# Substitutions in a nanobody against YxiS

The target is YxiS from Bacillales: MNSKEMEQIIIERYKQDEDTMILVFAQWCVNHGLDAVELYMRAYPHQVSNGRLLETLALTAPKEEAGDIDDETVLQVLSLFGNEELAFVVSEEIDRRLKNNR

The starting nanobody, numbered sequentially along its chain, is: QVQLQESGGGLVQAGGSLRLSCAASGRTSILFVIGWFRQAPGKEREFVAAISGISSSTKYVDSVKGRFTISRDNSKNTVYLEMNSLKPEDTAVYYCGADRSPLRISTRPEDYDYWGQGTQVTVSS

Backbone model:
């Protein structure tokens, strides 16, 4: 295996992990009745495309089938991929929910 | 890249208990479902139990419900299979596998991309 072939394998694995991270975020939004596109645009107002997010939203399931996703888990996953702006937006929504439920 | 290492197998008398561990390495291991499968001689690898790294979801094959408990410690990147009330028919090589599908738990071995080397569990009469 040459270095170009290894590079392609590494790129594909990273893309798969990114897609999975986006799915976790999207499913967490579904579970809490949140608009994932709105939160994403709030975190990244300069991006012109959210096509990967829209494709990923089609893969989400009702909360009853997907199971609960802890707030701390979604924040951990976003931070793992360096998505601190989205993690901050998510943390703001968590704070709003906790204040409303208290 | 996820690497998996099983441990905790051994010989135990019927009615006894064992705890298997599956240590996962790699930064993204939390994105994977970790599943335990077992293979007896001359048989195909069969599903035992699995747990999501992301959600509260677990799944068990019916024959182990109430006897086996799967759990995870994400701080140690380790999944445990607590096996109680062991029976001779539980004798097998136990494998942990990883499937990049955090929202759904598959019971099919072909859906799991990474595997450990296996640990032998022998339950004597």
């Amino acid at each position: 295996m040459n270095s170009k072939e290894m590079e392609q394998i590494i790129i594909e694995r990273y893309k798969q992990d990114e897609d999975t991270m986006i799915l976790v975020f999207a499913q967490w939004c579904v579970n809490h009745g949140l608009d994932a596109v709105e939160l994403y645009m709030r975190a990244y107002p300069h991006q012109v495309s959210n096509g990967r997010l829209l494709e990923t939203l089609a893969l989400t399931a009702p909360k009853e089938e997907a199971g609960d996703i802890d707030d701390e888990t979604v924040l951990q996953v976003l931070s793992l991929f360096g998505n601190e702006e989205l993690a901050f937006v998510v943390s703001e929504e968590i704070d709003r929910r906790l204040k409303n439920n208290r | 890249q996820v690497q998996l290492q099983e441990s905790g197998g051994g010989l135990v008398q019927a009615g006894g208990s064992l705890r298997l561990s599956c240590a996962a390495s790699g930064r993204t291991s939390i994105l994977f479902v970790i599943g335990w499968f077992r293979q007896a001689p001359g048989k195909e690898r069969e599903f035992v139990a699995a747990i999501s790294g992301i959600s509260s979801s677990t799944k068990y094959v019916d024959s182990v419900k109430g006897r086996f408990t799967i759990s995870r410690d994400n701080s140690k990147n380790t999944v445990y299979l607590e096996m109680n009330s062991l029976k001779p028919e539980d004798t097998a090589v136990y494998y942990c596998g990883a499937d990049r599908s955090p929202l759904r738990i598959s019971t099919r071995p072909e859906d799991y991309d990474y595997w450990g080397q296996g640990t032998q569990v022998t339950v004597s009469s």

All structures and changes in binding described here are computed predictions, and none is confirmed by measurement.

## Round 1: R100→L/L103→A

What is R100→L/L103→A predicted to do to target engagement?

Engagement is probably far weaker, so the starting sequence remains the working design. In its CDR3, R100 hydrogen-bonds to target Q16 and forms a salt bridge with target D17, while L103 rests against target L23 and Q27. The variant cannot be placed reliably. Losing the charge and shortening the hydrophobic side chain could each contribute.

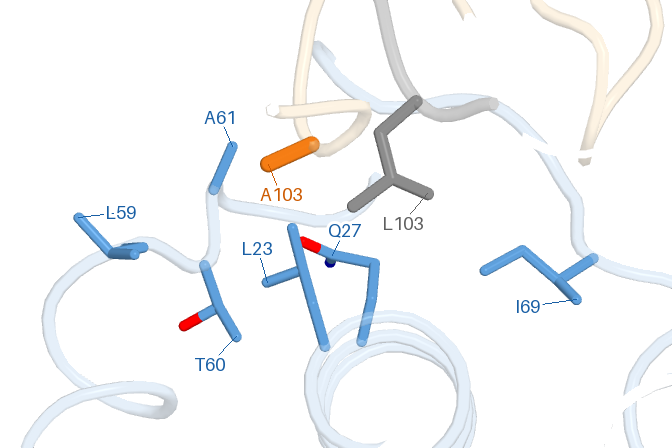
L103→A near target L23, Q27 and T60, with the old side chain gray, the new one orange and target residues blue. In every panel, a dashed line is a polar contact in that particular model; only those that persist from model to model count as bonds in the text.

## Round 2: T28→G/I30→L/L103→F

Is the T28→G/I30→L/L103→F variant expected to bind less well than the working design?

Yes, far less well in the prediction, and its contacts are uncertain. In CDR1, glycine removes the T28 side chain, which lies against its hydrogen-bond partner, target D17. Leucine reshapes the contact of I30 with target Q76 and V77, and F103 brings a rigid ring into CDR3. Their effects cannot be separated.

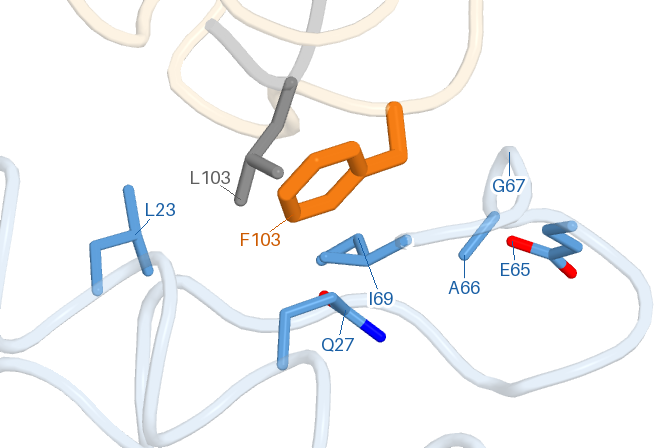
L103→F beside target L23, Q27, A66 and I69.

## Round 3: I54→V

Does I54→V improve modelled complementarity with the target?

Yes, predicted binding improves, and V54 enters the working design. This CDR2 residue keeps its contact with target V24 and trades target I69 for T73. Valine is hydrophobic and branched near the backbone, like isoleucine, but is one carbon smaller, which may let the loop settle more comfortably against the target's helices.

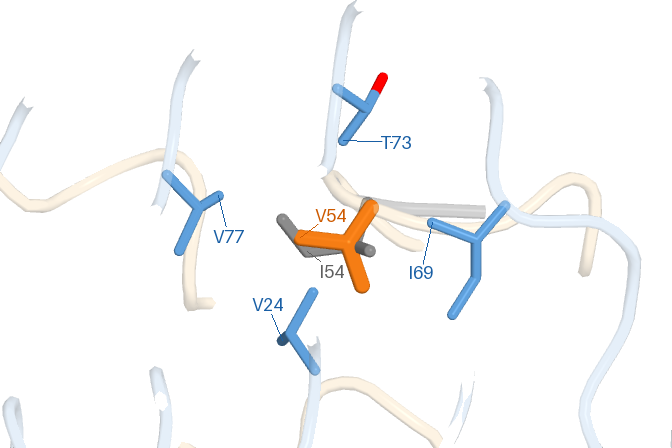
I54→V among target V24, I69, T73 and V77.

## Round 4: R27→K/L103→Y

How does predicted affinity change with R27→K/L103→Y?

Predicted affinity falls sharply, and the pair is dropped. In CDR1, K27 touches target L80 but lacks arginine's hydrogen bond to its backbone. Y103 keeps leucine's contacts, reaches target A66 and I69, and hydrogen-bonds to the backbone of target L23.

Elsewhere, binder I30 loses target V77, and binder S56 and S57 lose hydrogen bonds to the target backbone at D68 and A66. Tyrosine may gain its contacts by displacing other loops, though lysine could share the blame.

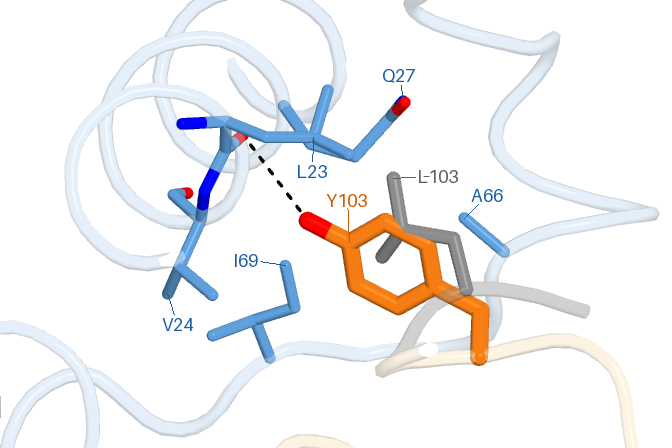
L103→Y with target L23, Q27, A66 and I69.

## Round 5: G53→F/L103→M/Y114→F

Does G53→F/L103→M/Y114→F hurt predicted binding?

Yes, it hurts predicted binding badly, and no dependable arrangement of the complex emerges. In the working design, G53 in CDR2 only grazes target T73, as Y114 in CDR3 does target R13. A ring may not fit where glycine sits, and flexible methionine may fill the space by target L23 and Q27 less snugly than leucine.

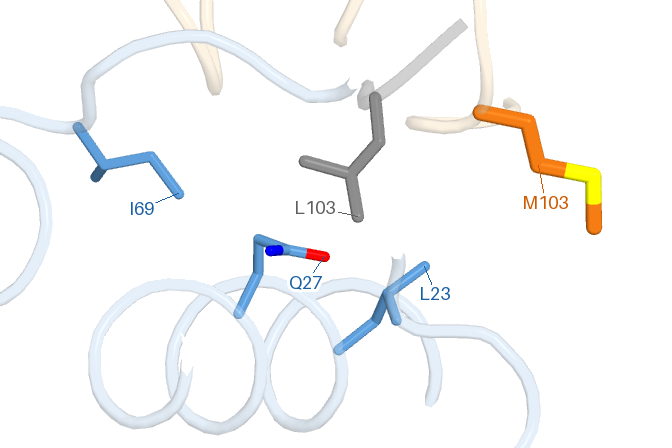
L103→M, overlaid on the working design's pose, near target L23, Q27 and I69.

## Round 6: G53→R/V54→I/S55→G

What consequence for target engagement is expected from G53→R/V54→I/S55→G?

Much weaker engagement is predicted, with no trustworthy new contacts to inspect. I54 undoes the earlier gain, and R53 puts a long, charged side chain near target T73. Binder S55 hydrogen-bonds to the backbone of target A66 and lies against target G67, so glycine there plausibly removes an anchor and loosens CDR2.

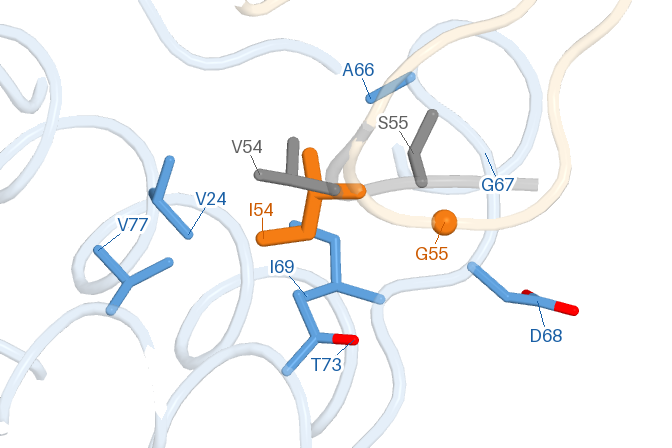
V54→I/S55→G, overlaid on the working design's pose, with target V24, A66, G67 and T73.

## Round 7: L31→W/S56→Y/S57→H

Is the L31→W/S56→Y/S57→H variant predicted to bind less well than the working design?

Yes, its computed binding is far poorer and its placement is uncertain. L31 in CDR1 nestles among target D17, T20, V77 and F81, while binder S56 and S57 hydrogen-bond to the target backbone at D68 and A66. Every replacement is a bulky ring, so crowding is a reasonable guess.

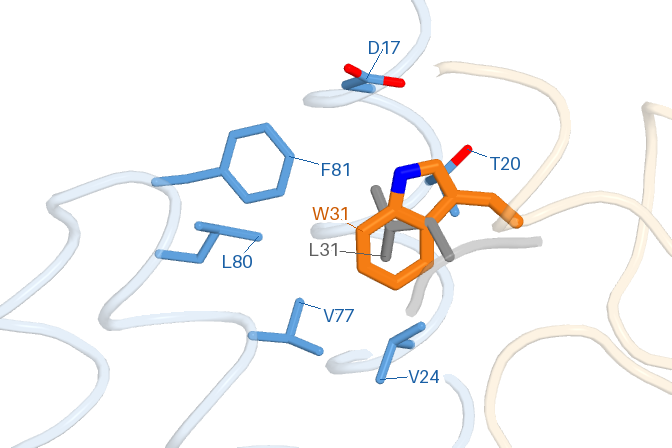
L31→W among target D17, T20, V77 and F81.

## Round 8: R27→S/L31→F/V54→T

Does R27→S/L31→F/V54→T make the modelled interface more complementary?

No, predicted binding worsens greatly, and the binder finds no convincing position. Serine probably cannot reach the backbone of target L80 as R27 does, and F31 may overfill leucine's niche. T54 keeps valine's shape but brings a polar hydroxyl to a site beside hydrophobic target V24.

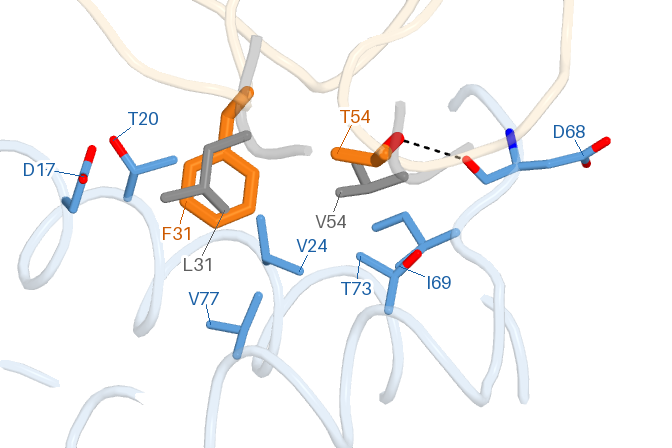
L31→F/V54→T with target D17, T20, V24, T73 and V77.

## Round 9: S57→A/L103→I

What happens to predicted affinity with S57→A/L103→I?

Predicted affinity rises, and both substitutions join V54 in the working design. A57 gives up serine's hydrogen bond to target A66 and only brushes target E65, A66 and G67. I103 holds on to target L23 and Q27 and adds A66.

Binder R27 now leans on target L80, binder P102 meets target L23, and binder R104 hydrogen-bonds to the backbone of target T60. Isoleucine's different branching may seat CDR3 better, but the gain belongs to the pair.

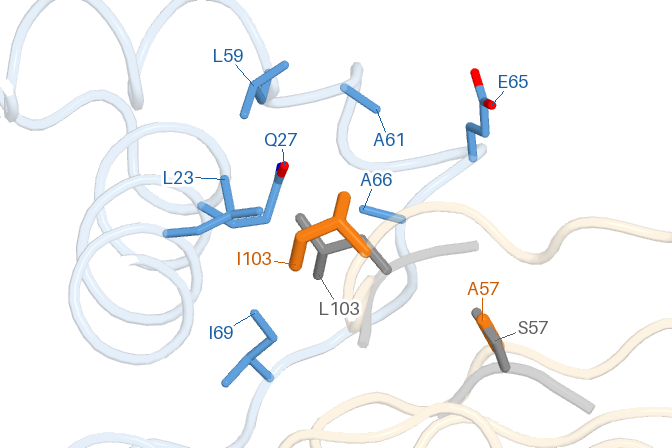
S57→A/L103→I near target L23, Q27, E65 and A66.

## Round 10: S55→T/P102→E

Is S55→T/P102→E expected to hurt binding?

Yes, predicted binding suffers heavily, and neither is kept. P102 in CDR3 covers target T20, L23 and V24, whereas E102 makes no lasting contact, probably because a charge suits this largely nonpolar patch poorly. T55 still touches target G67 but loses the hydrogen bond to target A66.

The backbone pairing between binder S56 and target D68 also goes, binder R27 slips off target L80, and binder V54 shifts from target T73 to I69.

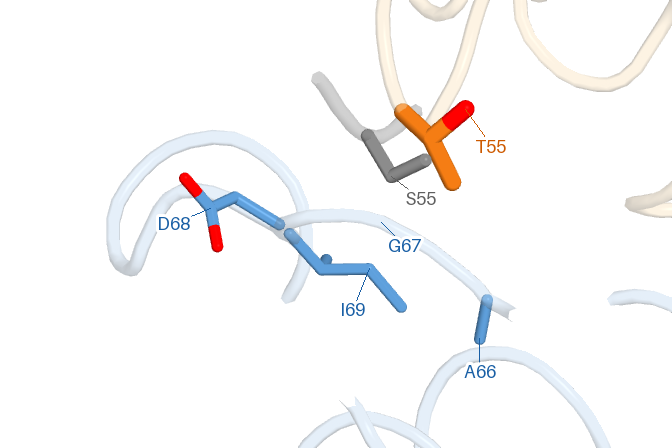
S55→T beside target A66, G67, D68 and I69.

## Round 11: T28→Y/L31→Y

How is T28→Y/L31→Y predicted to affect target engagement?

Engagement is probably weaker, so the working design stands. Y28 spreads over target D17, L80 and F81 but lacks threonine's hydrogen bond to D17. Y31 touches target V77 and L80, giving up D17, T20 and F81. Binder R27, V54 and P102 also lose target L80, T73 and V24, respectively, suggesting that the rings shift the whole binder.

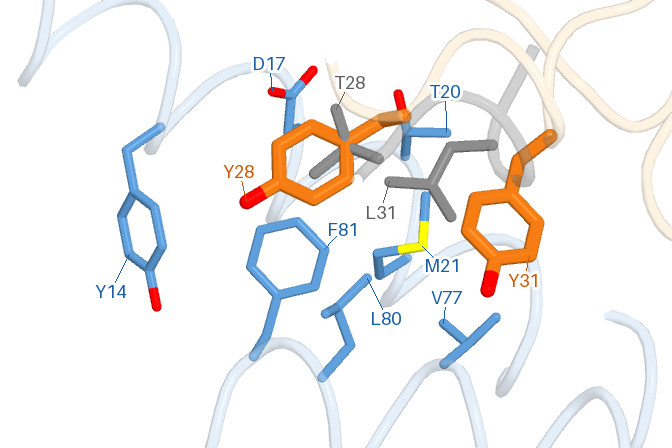
T28→Y/L31→Y with target D17, T20, V77, L80 and F81.

## Round 12: I30→L

Does the I30→L variant bind less well than the working design in the model?

Yes, it is predicted to bind less well, and I30 stays. Isoleucine here skims target Q76, V77 and L80, while leucine skims only V77. The two side chains have the same atoms, so branching seems to matter even at this light contact.

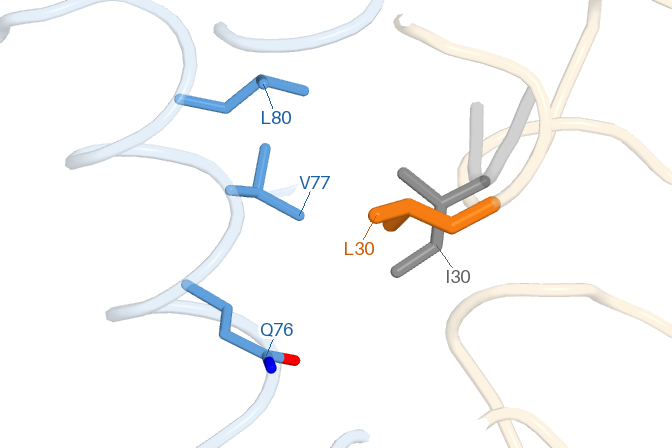
I30→L beside target Q76, V77 and L80.

## Round 13: T28→F/S55→D

Does T28→F/S55→D improve the computed fit to the target?

No, predicted binding is far worse, and the new contacts cannot be trusted. F28 has no hydroxyl to offer target D17. Unlike serine, a charged D55 side chain cannot donate a hydrogen bond to the backbone of target A66, and it may be repelled by target D68.

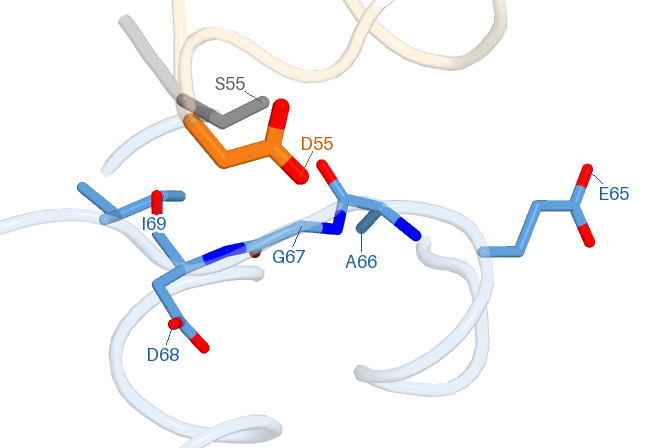
S55→D, overlaid on the working design's pose, near target E65, A66, G67 and D68.

## Round 14: S55→D/R100→Q

Which way does predicted affinity move with S55→D/R100→Q?

Predicted affinity falls steeply, leaving the binding geometry unresolved. Aspartate again replaces the serine that bonds to target A66. Q100 can form hydrogen bonds but cannot replace arginine's salt bridge with target D17. Both make the binder more negative, which probably suits this acidic surface poorly.

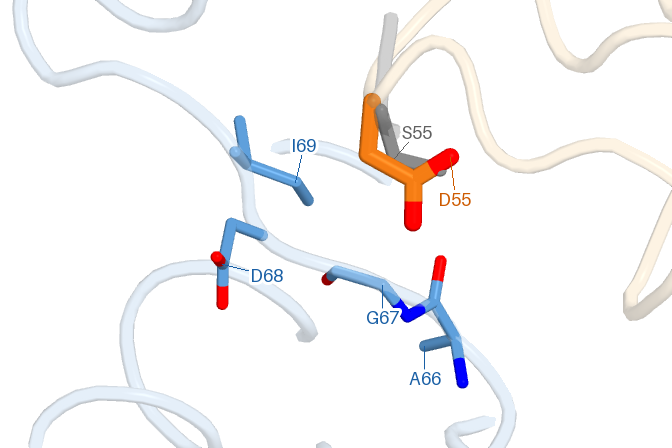
S55→D, superimposed on the working design's pose, with target A66, G67, D68 and I69.

## Round 15: S56→T/A57→I/S101→N

Does S56→T/A57→I/S101→N hurt modelled binding?

No, it helps predicted binding, and all three are carried forward. T56 keeps serine's hydrogen bonds to the backbone of target D68 and now also presses against that residue. I57 turns alanine's glancing touch into firm contact with target A66, and binder I103 gains target T60.

Binder position 101 has no persistent contact before or after. The added nonpolar surface in CDR2 is therefore a plausible explanation, though no substitution is tested alone.

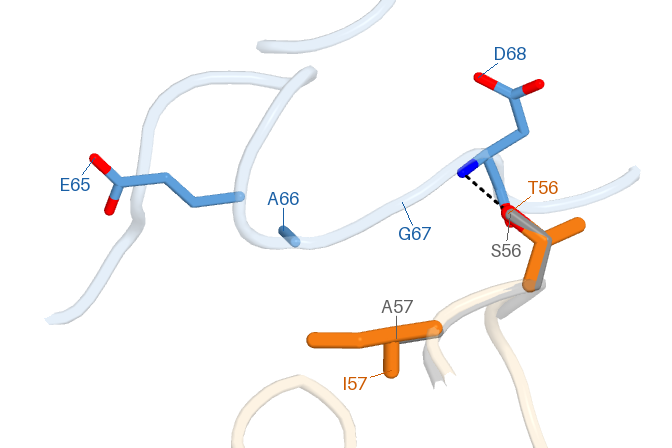
S56→T/A57→I along target E65, A66, G67 and D68.

## Round 16: L31→F/S55→P

What is the expected effect of L31→F/S55→P on target engagement?

Predicted engagement is far weaker, with no well-defined complex. A ring again replaces the leucine lodged among target D17, T20, V77 and F81. P55 has neither a hydroxyl nor a backbone NH to donate to target A66, and it may bend CDR2 out of shape.

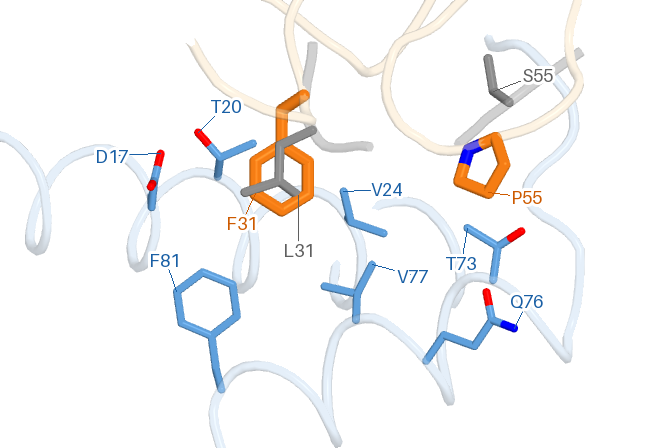
L31→F/S55→P with target D17, T20, V77 and F81.

## Round 17: R27→H/R100→A/P102→T

Is the R27→H/R100→A/P102→T variant expected to bind less well than the working design?

Yes, much less well by prediction, and its position on the target is unclear. Binder R27 now only grazes target L80, so the other substitutions may matter more. A100 removes the arginine that engages target Q16, D17 and T20, while T102 puts a more polar, less rigid residue by target L23 and V24.

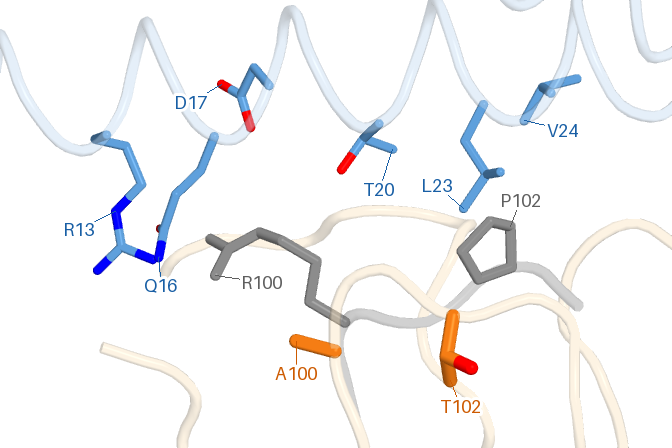
R100→A/P102→T near target Q16, D17, T20, L23 and V24.

## Round 18: T28→R/V54→M/T56→Y

Does T28→R/V54→M/T56→Y improve predicted complementarity?

No, computed binding worsens greatly, and the variant has no reliable placement. The working design uses T28 against target D17, V54 against target V24 and T73, and T56 against target D68. Larger side chains may not fit these close contacts, even though arginine's charge complements target D17.

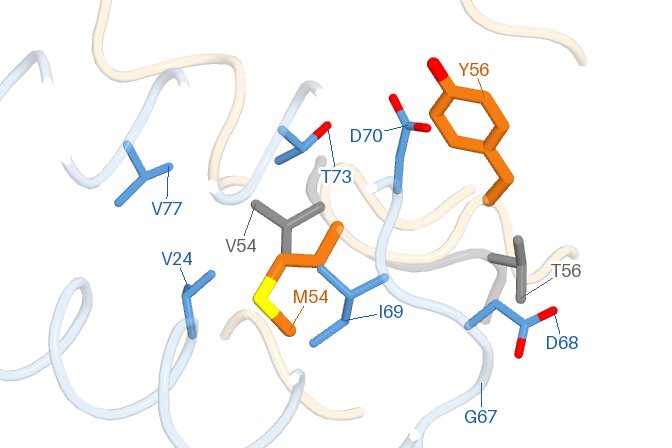
V54→M/T56→Y with target V24, D68, I69 and T73.

## The resulting design: I54→V/S56→T/S57→I/S101→N/L103→I

The best design overall comes from round 15: QVQLQESGGGLVQAGGSLRLSCAASGRTSILFVIGWFRQAPGKEREFVAAISGVSTITKYVDSVKGRFTISRDNSKNTVYLEMNSLKPEDTAVYYCGADRNPIRISTRPEDYDYWGQGTQVTVSS

It is predicted to bind far better than the start, and its interface is modelled with confidence.

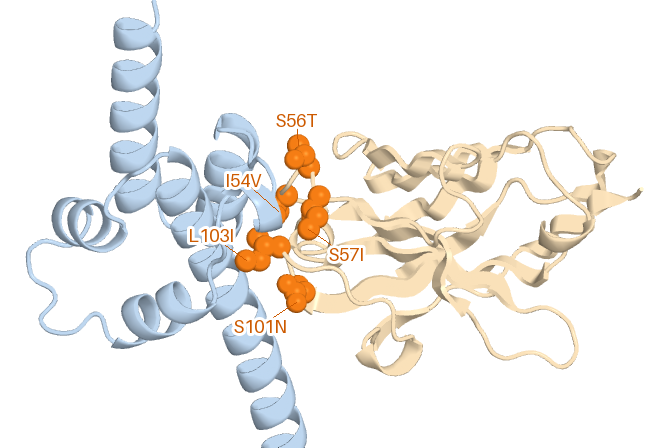
The whole complex, with the target pale blue, the binder pale orange and side chains that differ from the start as orange spheres.

## What does YxiS want from a binder?

The predictions favor polar partners for target D17, namely the hydroxyl of binder T28 and the positive charge of binder R100, which also hydrogen-bonds to target Q16. Around them, they favor compact hydrophobic residues on the target's helices: L31 against target T20, V77 and F81, V54 against target V24 and T73, P102 against target T20, L23 and V24, and I103 against target L23, Q27 and A66. Only the preferences for valine over isoleucine at binder position 54 and isoleucine over leucine at 30 rest on single substitutions.

Along target A66 to D68, the predictions favor small hydroxyl-bearing residues at binder positions 55 and 56 that bond to the backbone, with a nonpolar I57 beside them. Binder R104 adds a hydrogen bond to the backbone of target L59.

They disfavor variants with aromatic rings at binder positions 28, 31, 56 or 103, bulk at 53, acidic residues at 55 or 102, or the loss of R100. These warnings come from combined substitutions, so each is tentative. Overall, the predictions favor modest changes in shape that add close contact while preserving the hydrogen bonds of binder positions 28, 55, 56 and 100.